# Side-chain replacements in a minibinder against UPF0310 protein Fsol_00311

The binder covers a patch of strands, loops and helix edges on UPF0310 protein Fsol_00311, from Pseudomonadota, where hydrophobic side chains lie among charged and polar ones.

Target sequence: MPKFWIGVASKEHVENGVKLGICQFCHGKLAPAKRPKLGDFIIYYSSKVKMHESKVYQKFTAIGIITDDMPYKFDMGGEFQPYRRNVKYFEGKHTDIKPLINSLSFIKNKDAWGAVFRYGFLEIDRESFEIIAKEMLDESFIQNLAI

Starting binder, 94 residues: SIEEYYKKLFKKYEKMGDEGLVELFKFIKEQSKKNPKQAKDTVKFLISIDVDKLSKEQKREYLKALGKAGRSSNSKELFKSPKLDKIYFKVVRN

Here is the predicted structure of the unmutated complex.
């Protein structure tokens, strides 16, 4: 049975990861990268368009499946060598979190819903994943999925 | 063609117990690493397989082989197809 994960990154970082077919968690740390297994699902949440800007985005920005067994270290040509996982990303639309907050069981405190994302990585329940996926993916996702 | 070559190997190795196809998918993954220009034909072969008939261990190695072959530039369009999305969902649902 697959598990379901949320990673947190700016829209810009997520879009770059989608182009490369990779993900990183918590600024490339090993410990979170080790937790998803081959065949687990990932969704990205992006509170901002870019990391160091105040422009709000607050959308789910990517959805995919982990396609490798182990994280690997990537050499960026310097001191920063983030740990990565390979991902098969689906074609999906960016989806506003706000209409979904009341339906997402991993969000316990509606008035402070953003707090659940503060560590940049979390496991979520299947039902919450399905709610988000139905909004991000079109009708073909529902017809082809028997999770 | 590479697709036809793998289809012949598949028929042979599917009769050799669980390990037969496990080893075939490991071989395909290594060939995809060595010969990225073959990726399009390799992906065509992999999507032709009835993945519902694969064992749990065969599915794991199938996913790794498909992931390797699908990352090549000459298979990008095929790797983004709705048919391939359906295969990924079928493989991971169990």
């Amino acid at each position: 049975m697959p598990k379901f994960w949320i990673g947190v990154a700016s829209k810009e970082h997520v879009e770059n990861g989608v182009k490369l077919g990779i993900c990183q968690f918590c600024h490339g740390k090993l410990a979170p990268a080790k937790r998803p297994k081959l065949g687990d699902f990932i969704i990205y949440y992006s509170s901002k368009v870019k990391m160091h800007e105040s422009k709000v985005y607050q959308k789910f920005t990517a959805i995919g499946i982990i396609t490798d067994d182990m994280p690997y270290k990537f050499d960026m040509g310097g001191e920063f060598q983030p740990y990565r996982r390979n991902v098969k990303y689906f074609e999906g639309k960016h989806t506003d979190i706000k209409p979904l907050i009341n339906s997402l069981s991993f969000i316990k405190n509606k008035d402070a819903w953003g707090a659940v994302f503060r560590y940049g990585f979390l496991e979520i329940d299947r039902e919450s994943f399905e709610i988000i996926a139905k909004e991000m993916l079109d009708e073909s996702f529902i017809q082809n999925l028997a999770i | 063609s590479i697709e036809e070559y793998y289809k012949k190997l598949f028929k042979k190795y599917e009769k050799m117990g669980d390990e037969g196809l496990v080893e075939l998918f490991k071989f395909i993954k290594e060939q995809s690493k060595k010969n990225p220009k073959q990726a399009k034909d390799t992906v065509k072969f992999l999507i032709s397989i009835d993945v519902d008939k694969l064992s749990k261990e065969q599915k794991r190695e199938y996913l790794k082989a498909l992931g390797k072959a699908g990352r090549s530039s000459n298979s990008k369009e095929l790797f983004k197809s709705p048919k391939l999305d359906k295969i990924y969902f079928k493989v991971v649902r169990n």

The target's strands present F41, I65 and K88, and its loops add L38, T67, D69, N86 and F90. Binder helices 4, 5 and 6 face this surface. Every structure and binding effect here is computed rather than measured. Each design is made from and compared with the incumbent, the best design so far.

1. Should D85I go into the affinity-maturation round? No; it is predicted to undermine binding severely. On binder helix 6, D85 forms a salt bridge with target K88 and rests against target F90. Isoleucine cannot pair with that charge, which may explain why no reliable pose emerges.

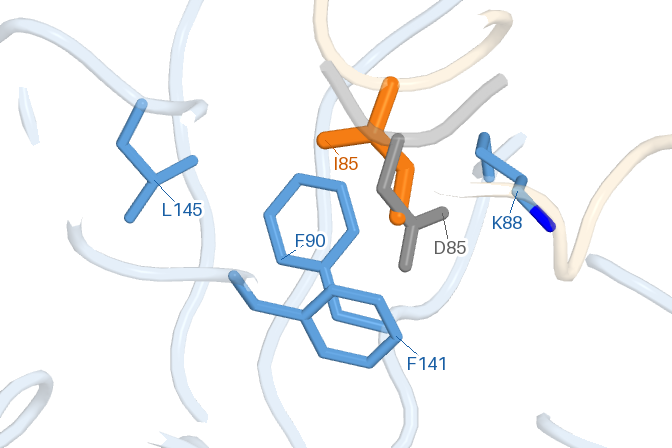
D85I, with the old side chain gray, the new one orange, and target K88, F90, F141 and L145 blue. The close-ups each come from a single predicted structure, whose polar contacts are dashed; the text follows the consensus of the predictions, so the two can differ.

2. How does Y88Q alter the way the binder recognises the target? Predicted recognition worsens greatly. Binder Y88, on helix 6, lies against target I65, T67 and K88. Glutamine probably offers too little nonpolar surface there, and the binder cannot be placed with confidence.

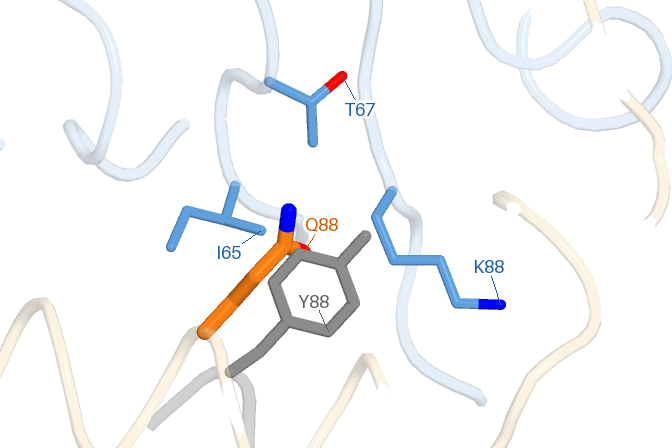
Y88Q beside target I65, T67 and K88.

3. Are K80E and F89V together harmful or helpful to the complex? Very harmful in the model, leaving no dependable pose. Binder K80, on helix 5, only grazes target K88 and E91, whereas F89, on helix 6, meets target F41, F90, N144 and L145. Losing the ring is a plausible cause, but neither replacement is tested alone.

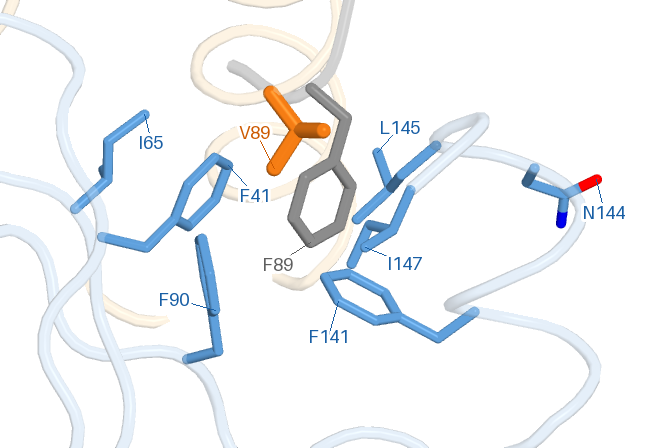
F89V among target F41, F90, F141, N144 and L145.

4. How would D85V change the binder's engagement with the target? It is expected to weaken engagement sharply, and the pose is uncertain. Valine is smaller than isoleucine but equally unable to form the salt bridge to target K88, pointing again to the missing charge.

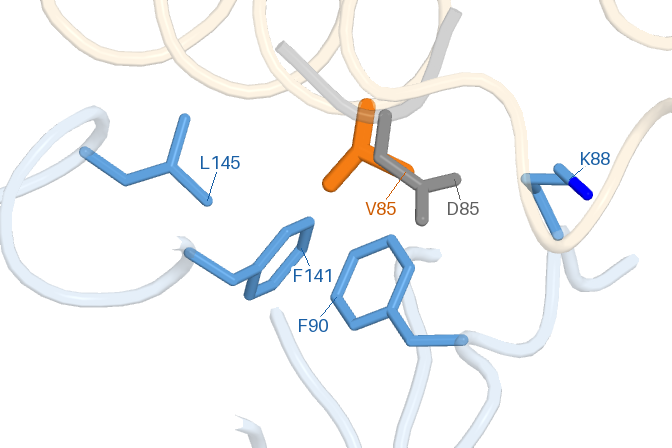
D85V beside target K88, F90, F141 and L145.

5. How would you characterise the impact of V92L on the bound state? The modelled bound state is strongly destabilised, with no convincing arrangement. Binder V92, on helix 6, fits against target G39, F41 and I65, where leucine may simply be too long.

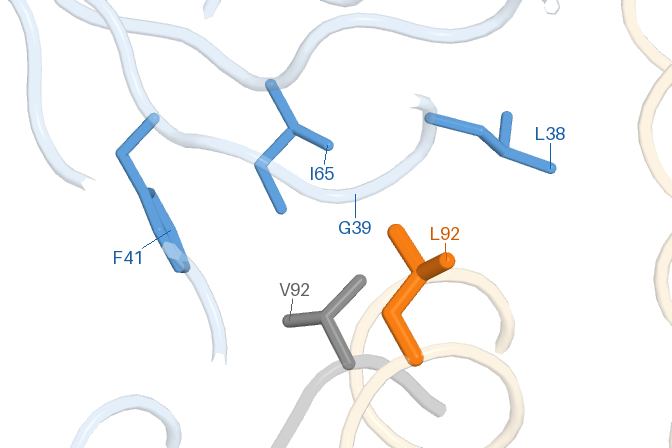
V92L near target L38, G39, F41 and I65.

6. Should L84V and Y88I go into the affinity-maturation round? Yes; together they boost predicted binding greatly, and both are carried forward. On helix 6, V84 brushes target K88, where L84 has no steady contact. Binder I88 retains target I65 and K88 and trades T67 for F90. Elsewhere, binder L63 gains target T67, while binder K86 loses target N144. Isoleucine may suit this hydrophobic patch, but the credit belongs to the pair.

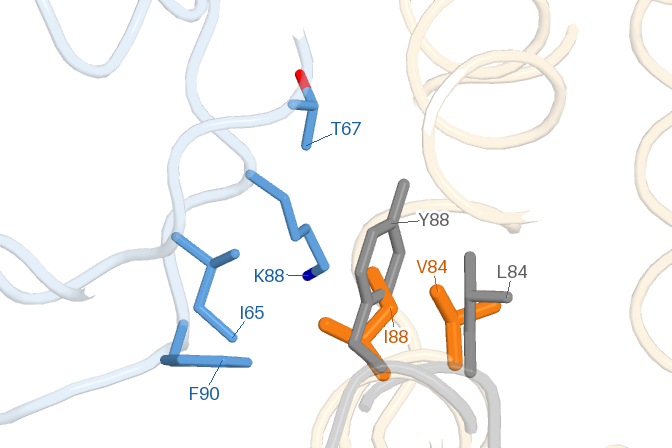
Y88I and L84V with target I65, T67, K88 and F90.

7. How does L63I alter recognition of the target? Computed recognition worsens. On helix 4, L63 spans target L38 and T67, but isoleucine reaches only L38. Binder R60 also loses its packing with target L38, and binder R71 its hydrogen bonds to target G21 and N86. Branching nearer the backbone may shift the helix.

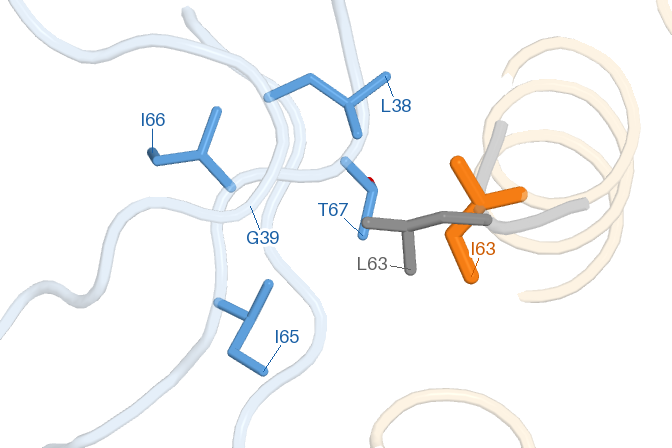
L63I with target L38, G39, I65, I66 and T67.

8. Is D85L harmful or helpful to the complex? It is predicted to be very harmful, with no trustworthy pose. The incumbent's D85 touches target F90 and F141, which might seem to invite leucine, but its salt bridge to target K88 apparently matters more.

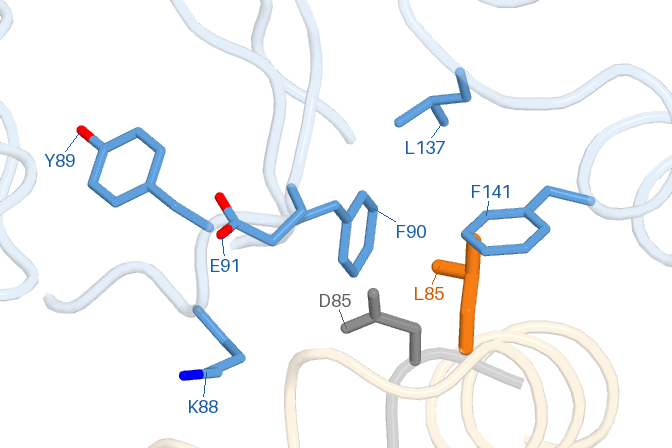
D85L near target K88, F90 and F141.

9. How would K80R change engagement with the target? It leaves predicted engagement about the same, so the incumbent stays. Arginine skims target V18 as well as the K88 and E91 that lysine reaches, keeping the charge without adding a firm contact.

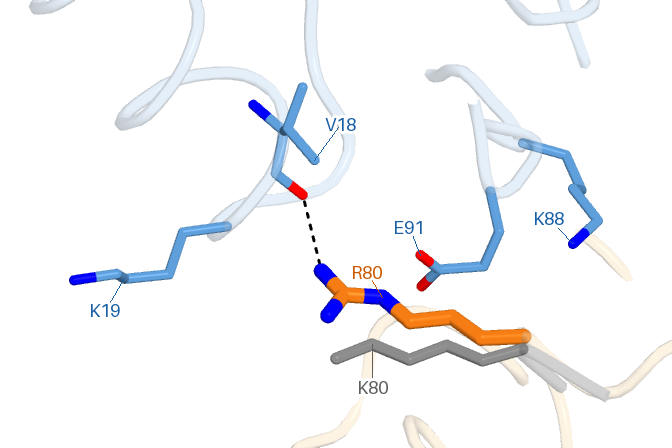
K80R with target V18, K19, K88 and E91.

10. How would you characterise the impact of R60L on the bound state? The computed bound state is destabilised. Binder R60, on helix 4, leans on target L38 and forms a salt bridge with target D69; leucine preserves only the packing. Binder L63 also loses target T67, and binder F79 its backbone hydrogen bond to target K88, suggesting that the bridge steadies other contacts.

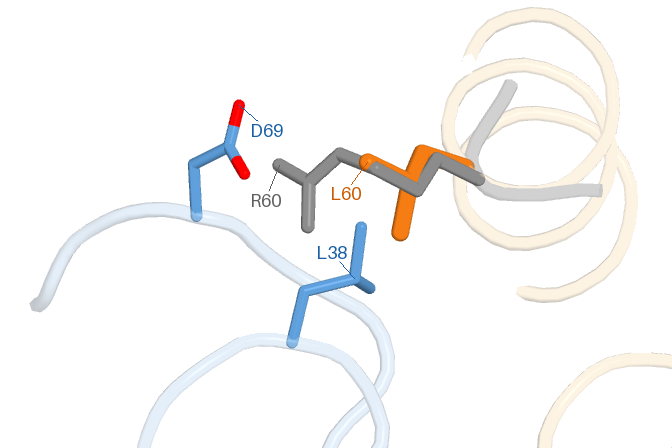
R60L beside target L38 and D69.

11. Should L63K go into the affinity-maturation round? No; modelled binding suffers badly, and the binder's placement becomes unreliable. Lysine puts a charge where leucine nestles against target L38 and T67, probably at a high cost in lost hydration.

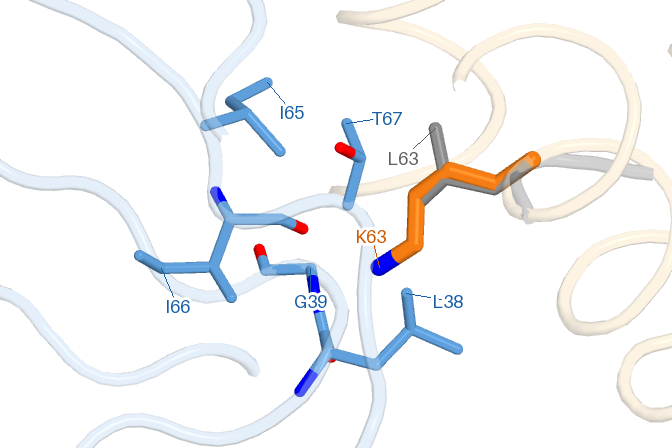
L63K laid onto the earlier design's pose, near target L38, I65 and T67.

12. How does R60I alter recognition of the target? Recognition is predicted to worsen greatly. Like leucine, isoleucine keeps target L38, gives up the bridge to target D69, and costs binder L63 and F79 the same contacts. These losses do not explain the steeper decline, though isoleucine's lower helix propensity may contribute.

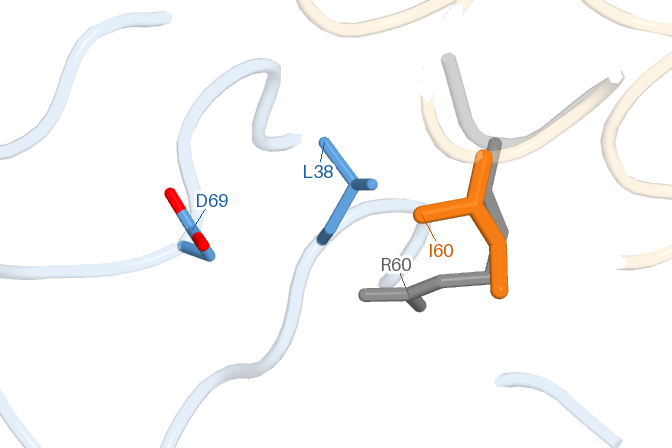
R60I beside target L38 and D69.

13. Is K68Q harmful or helpful to the complex? Helpful, by prediction, and it joins the incumbent. On helix 4, K68 has no steady partner, whereas the shorter, neutral glutamine hydrogen-bonds to target N86. Binder K64 gains packing with target D68, and binder R71 exchanges a hydrogen bond to the backbone of target G21 for one to target Y72. The pairing of two amides plausibly drives the gain.

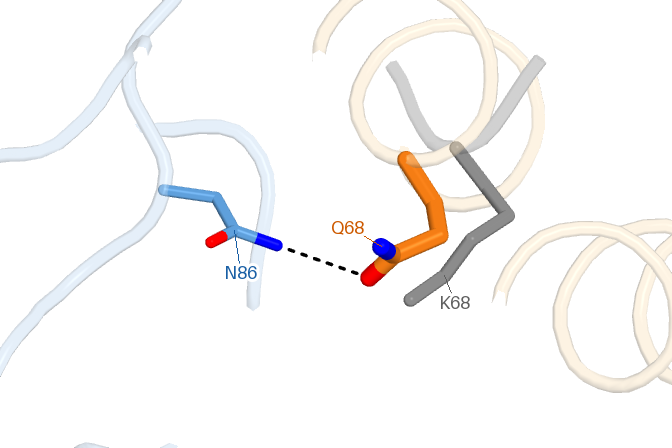
K68Q beside target N86.

14. How would V84K with F89Y change engagement? The pair weakens modelled engagement drastically, leaving the pose unresolved. Binder V84 lightly touches target K88, so lysine could introduce repulsion. Binder F89 sits among target F41, F90, F141, N144 and L145, where a hydroxyl may be hard to bury. Either or both could be responsible.

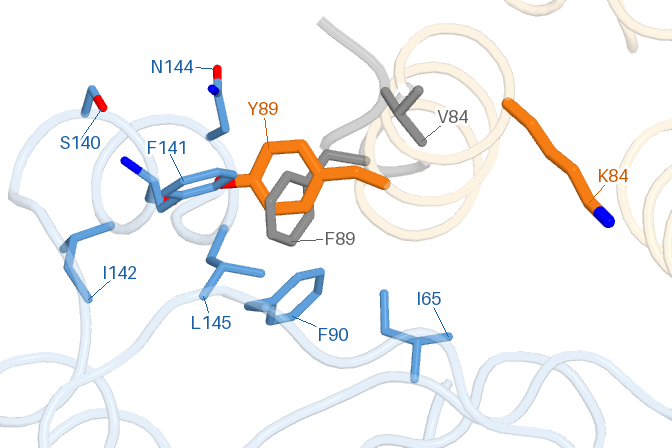
F89Y and V84K with target I65, F90, F141, N144 and L145.

15. How would you characterise the impact of F79E on the bound state? The predicted bound state is greatly destabilised. Binder F79, on helix 5, holds target K88 through packing and a backbone hydrogen bond; glutamate hardly reaches it, despite the complementary charge. Binder Q68 and R71 lose hydrogen bonds to target N86 and Y72, respectively. New packing of binder K80 against target E91 and binder V92 against target G39 evidently cannot compensate.

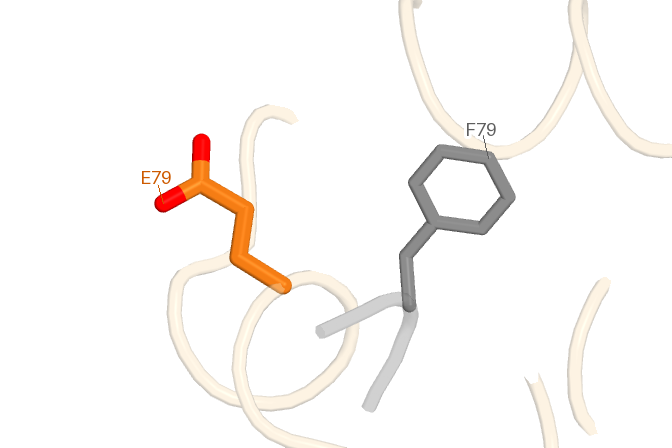
F79E, with the old binder laid onto the new pose and no target residue near enough to draw.

16. Should G67K go into the affinity-maturation round? No; expected binding falls steeply, and no credible pose remains. Binder G67, on helix 4, just touches target T67. Glycine probably permits a close approach that lysine would obstruct.

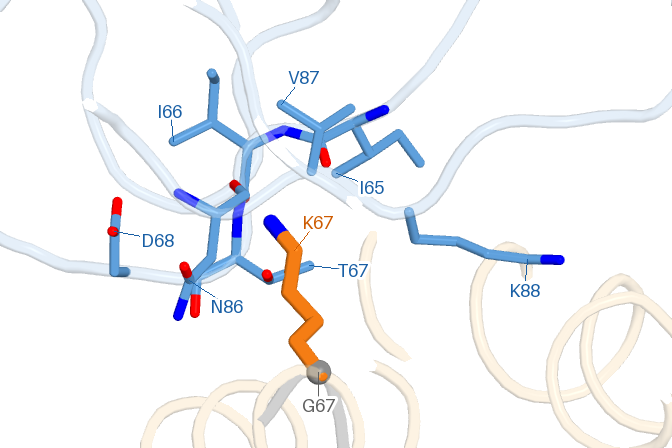
G67K laid onto the earlier design's pose, near target T67, D68, N86 and K88.

17. How does F79M alter recognition of the target? Predicted recognition improves, and the replacement is kept. Methionine preserves both the packing and the backbone hydrogen bond with target K88. Binder R71, K80 and I88 gain packing against target G21, E91 and I65, respectively, perhaps because a flexible nonpolar side chain lets the helices settle.

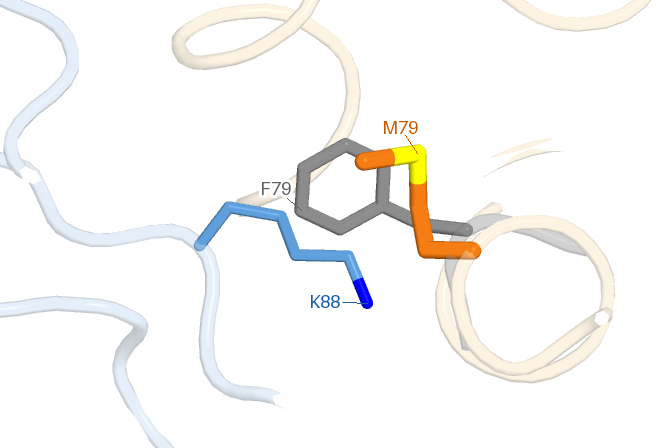
F79M beside target K88.

The best design overall carries K68Q, F79M, L84V and Y88I. It ranks far above the start in predicted binding, and its interface is modelled with confidence.

Final sequence: SIEEYYKKLFKKYEKMGDEGLVELFKFIKEQSKKNPKQAKDTVKFLISIDVDKLSKEQKREYLKALGQAGRSSNSKELMKSPKVDKIIFKVVRN

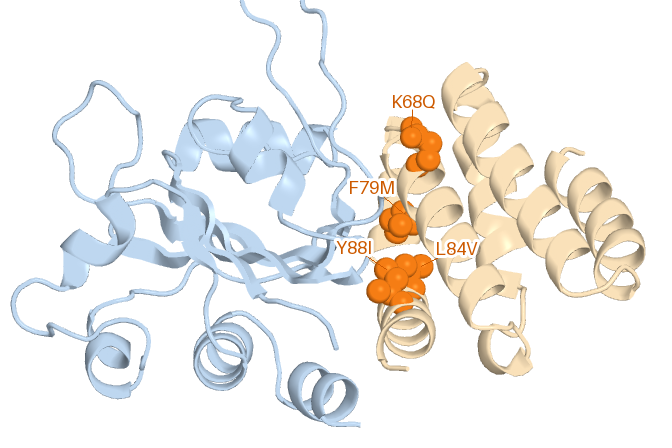
The whole final complex, with the target pale blue, the binder pale orange and side chains that differ from the start as orange spheres.

On binder helix 4, the predictions favor R60 paired with target D69, which binder K64 also bridges, and leucine at 63 against target L38 and T67. They prefer glycine to lysine at 67, and glutamine at 68 for target N86, beside the hydrogen bonds of binder R71. On helix 5, position 79 does best with methionine against target K88, while 80 accepts lysine or arginine.

On helix 6, they favor aspartate at 85 for target K88, isoleucine at 88 together with valine at 84, and compact valine at 92 against target I65. Phenylalanine at 89 appears to suit target F41 and F141, although it is only replaced in paired changes. The predictions argue against trading salt bridges for hydrophobic side chains, putting charged or polar groups at packing positions 63, 79 and 88, and adding bulk at 67 or 92.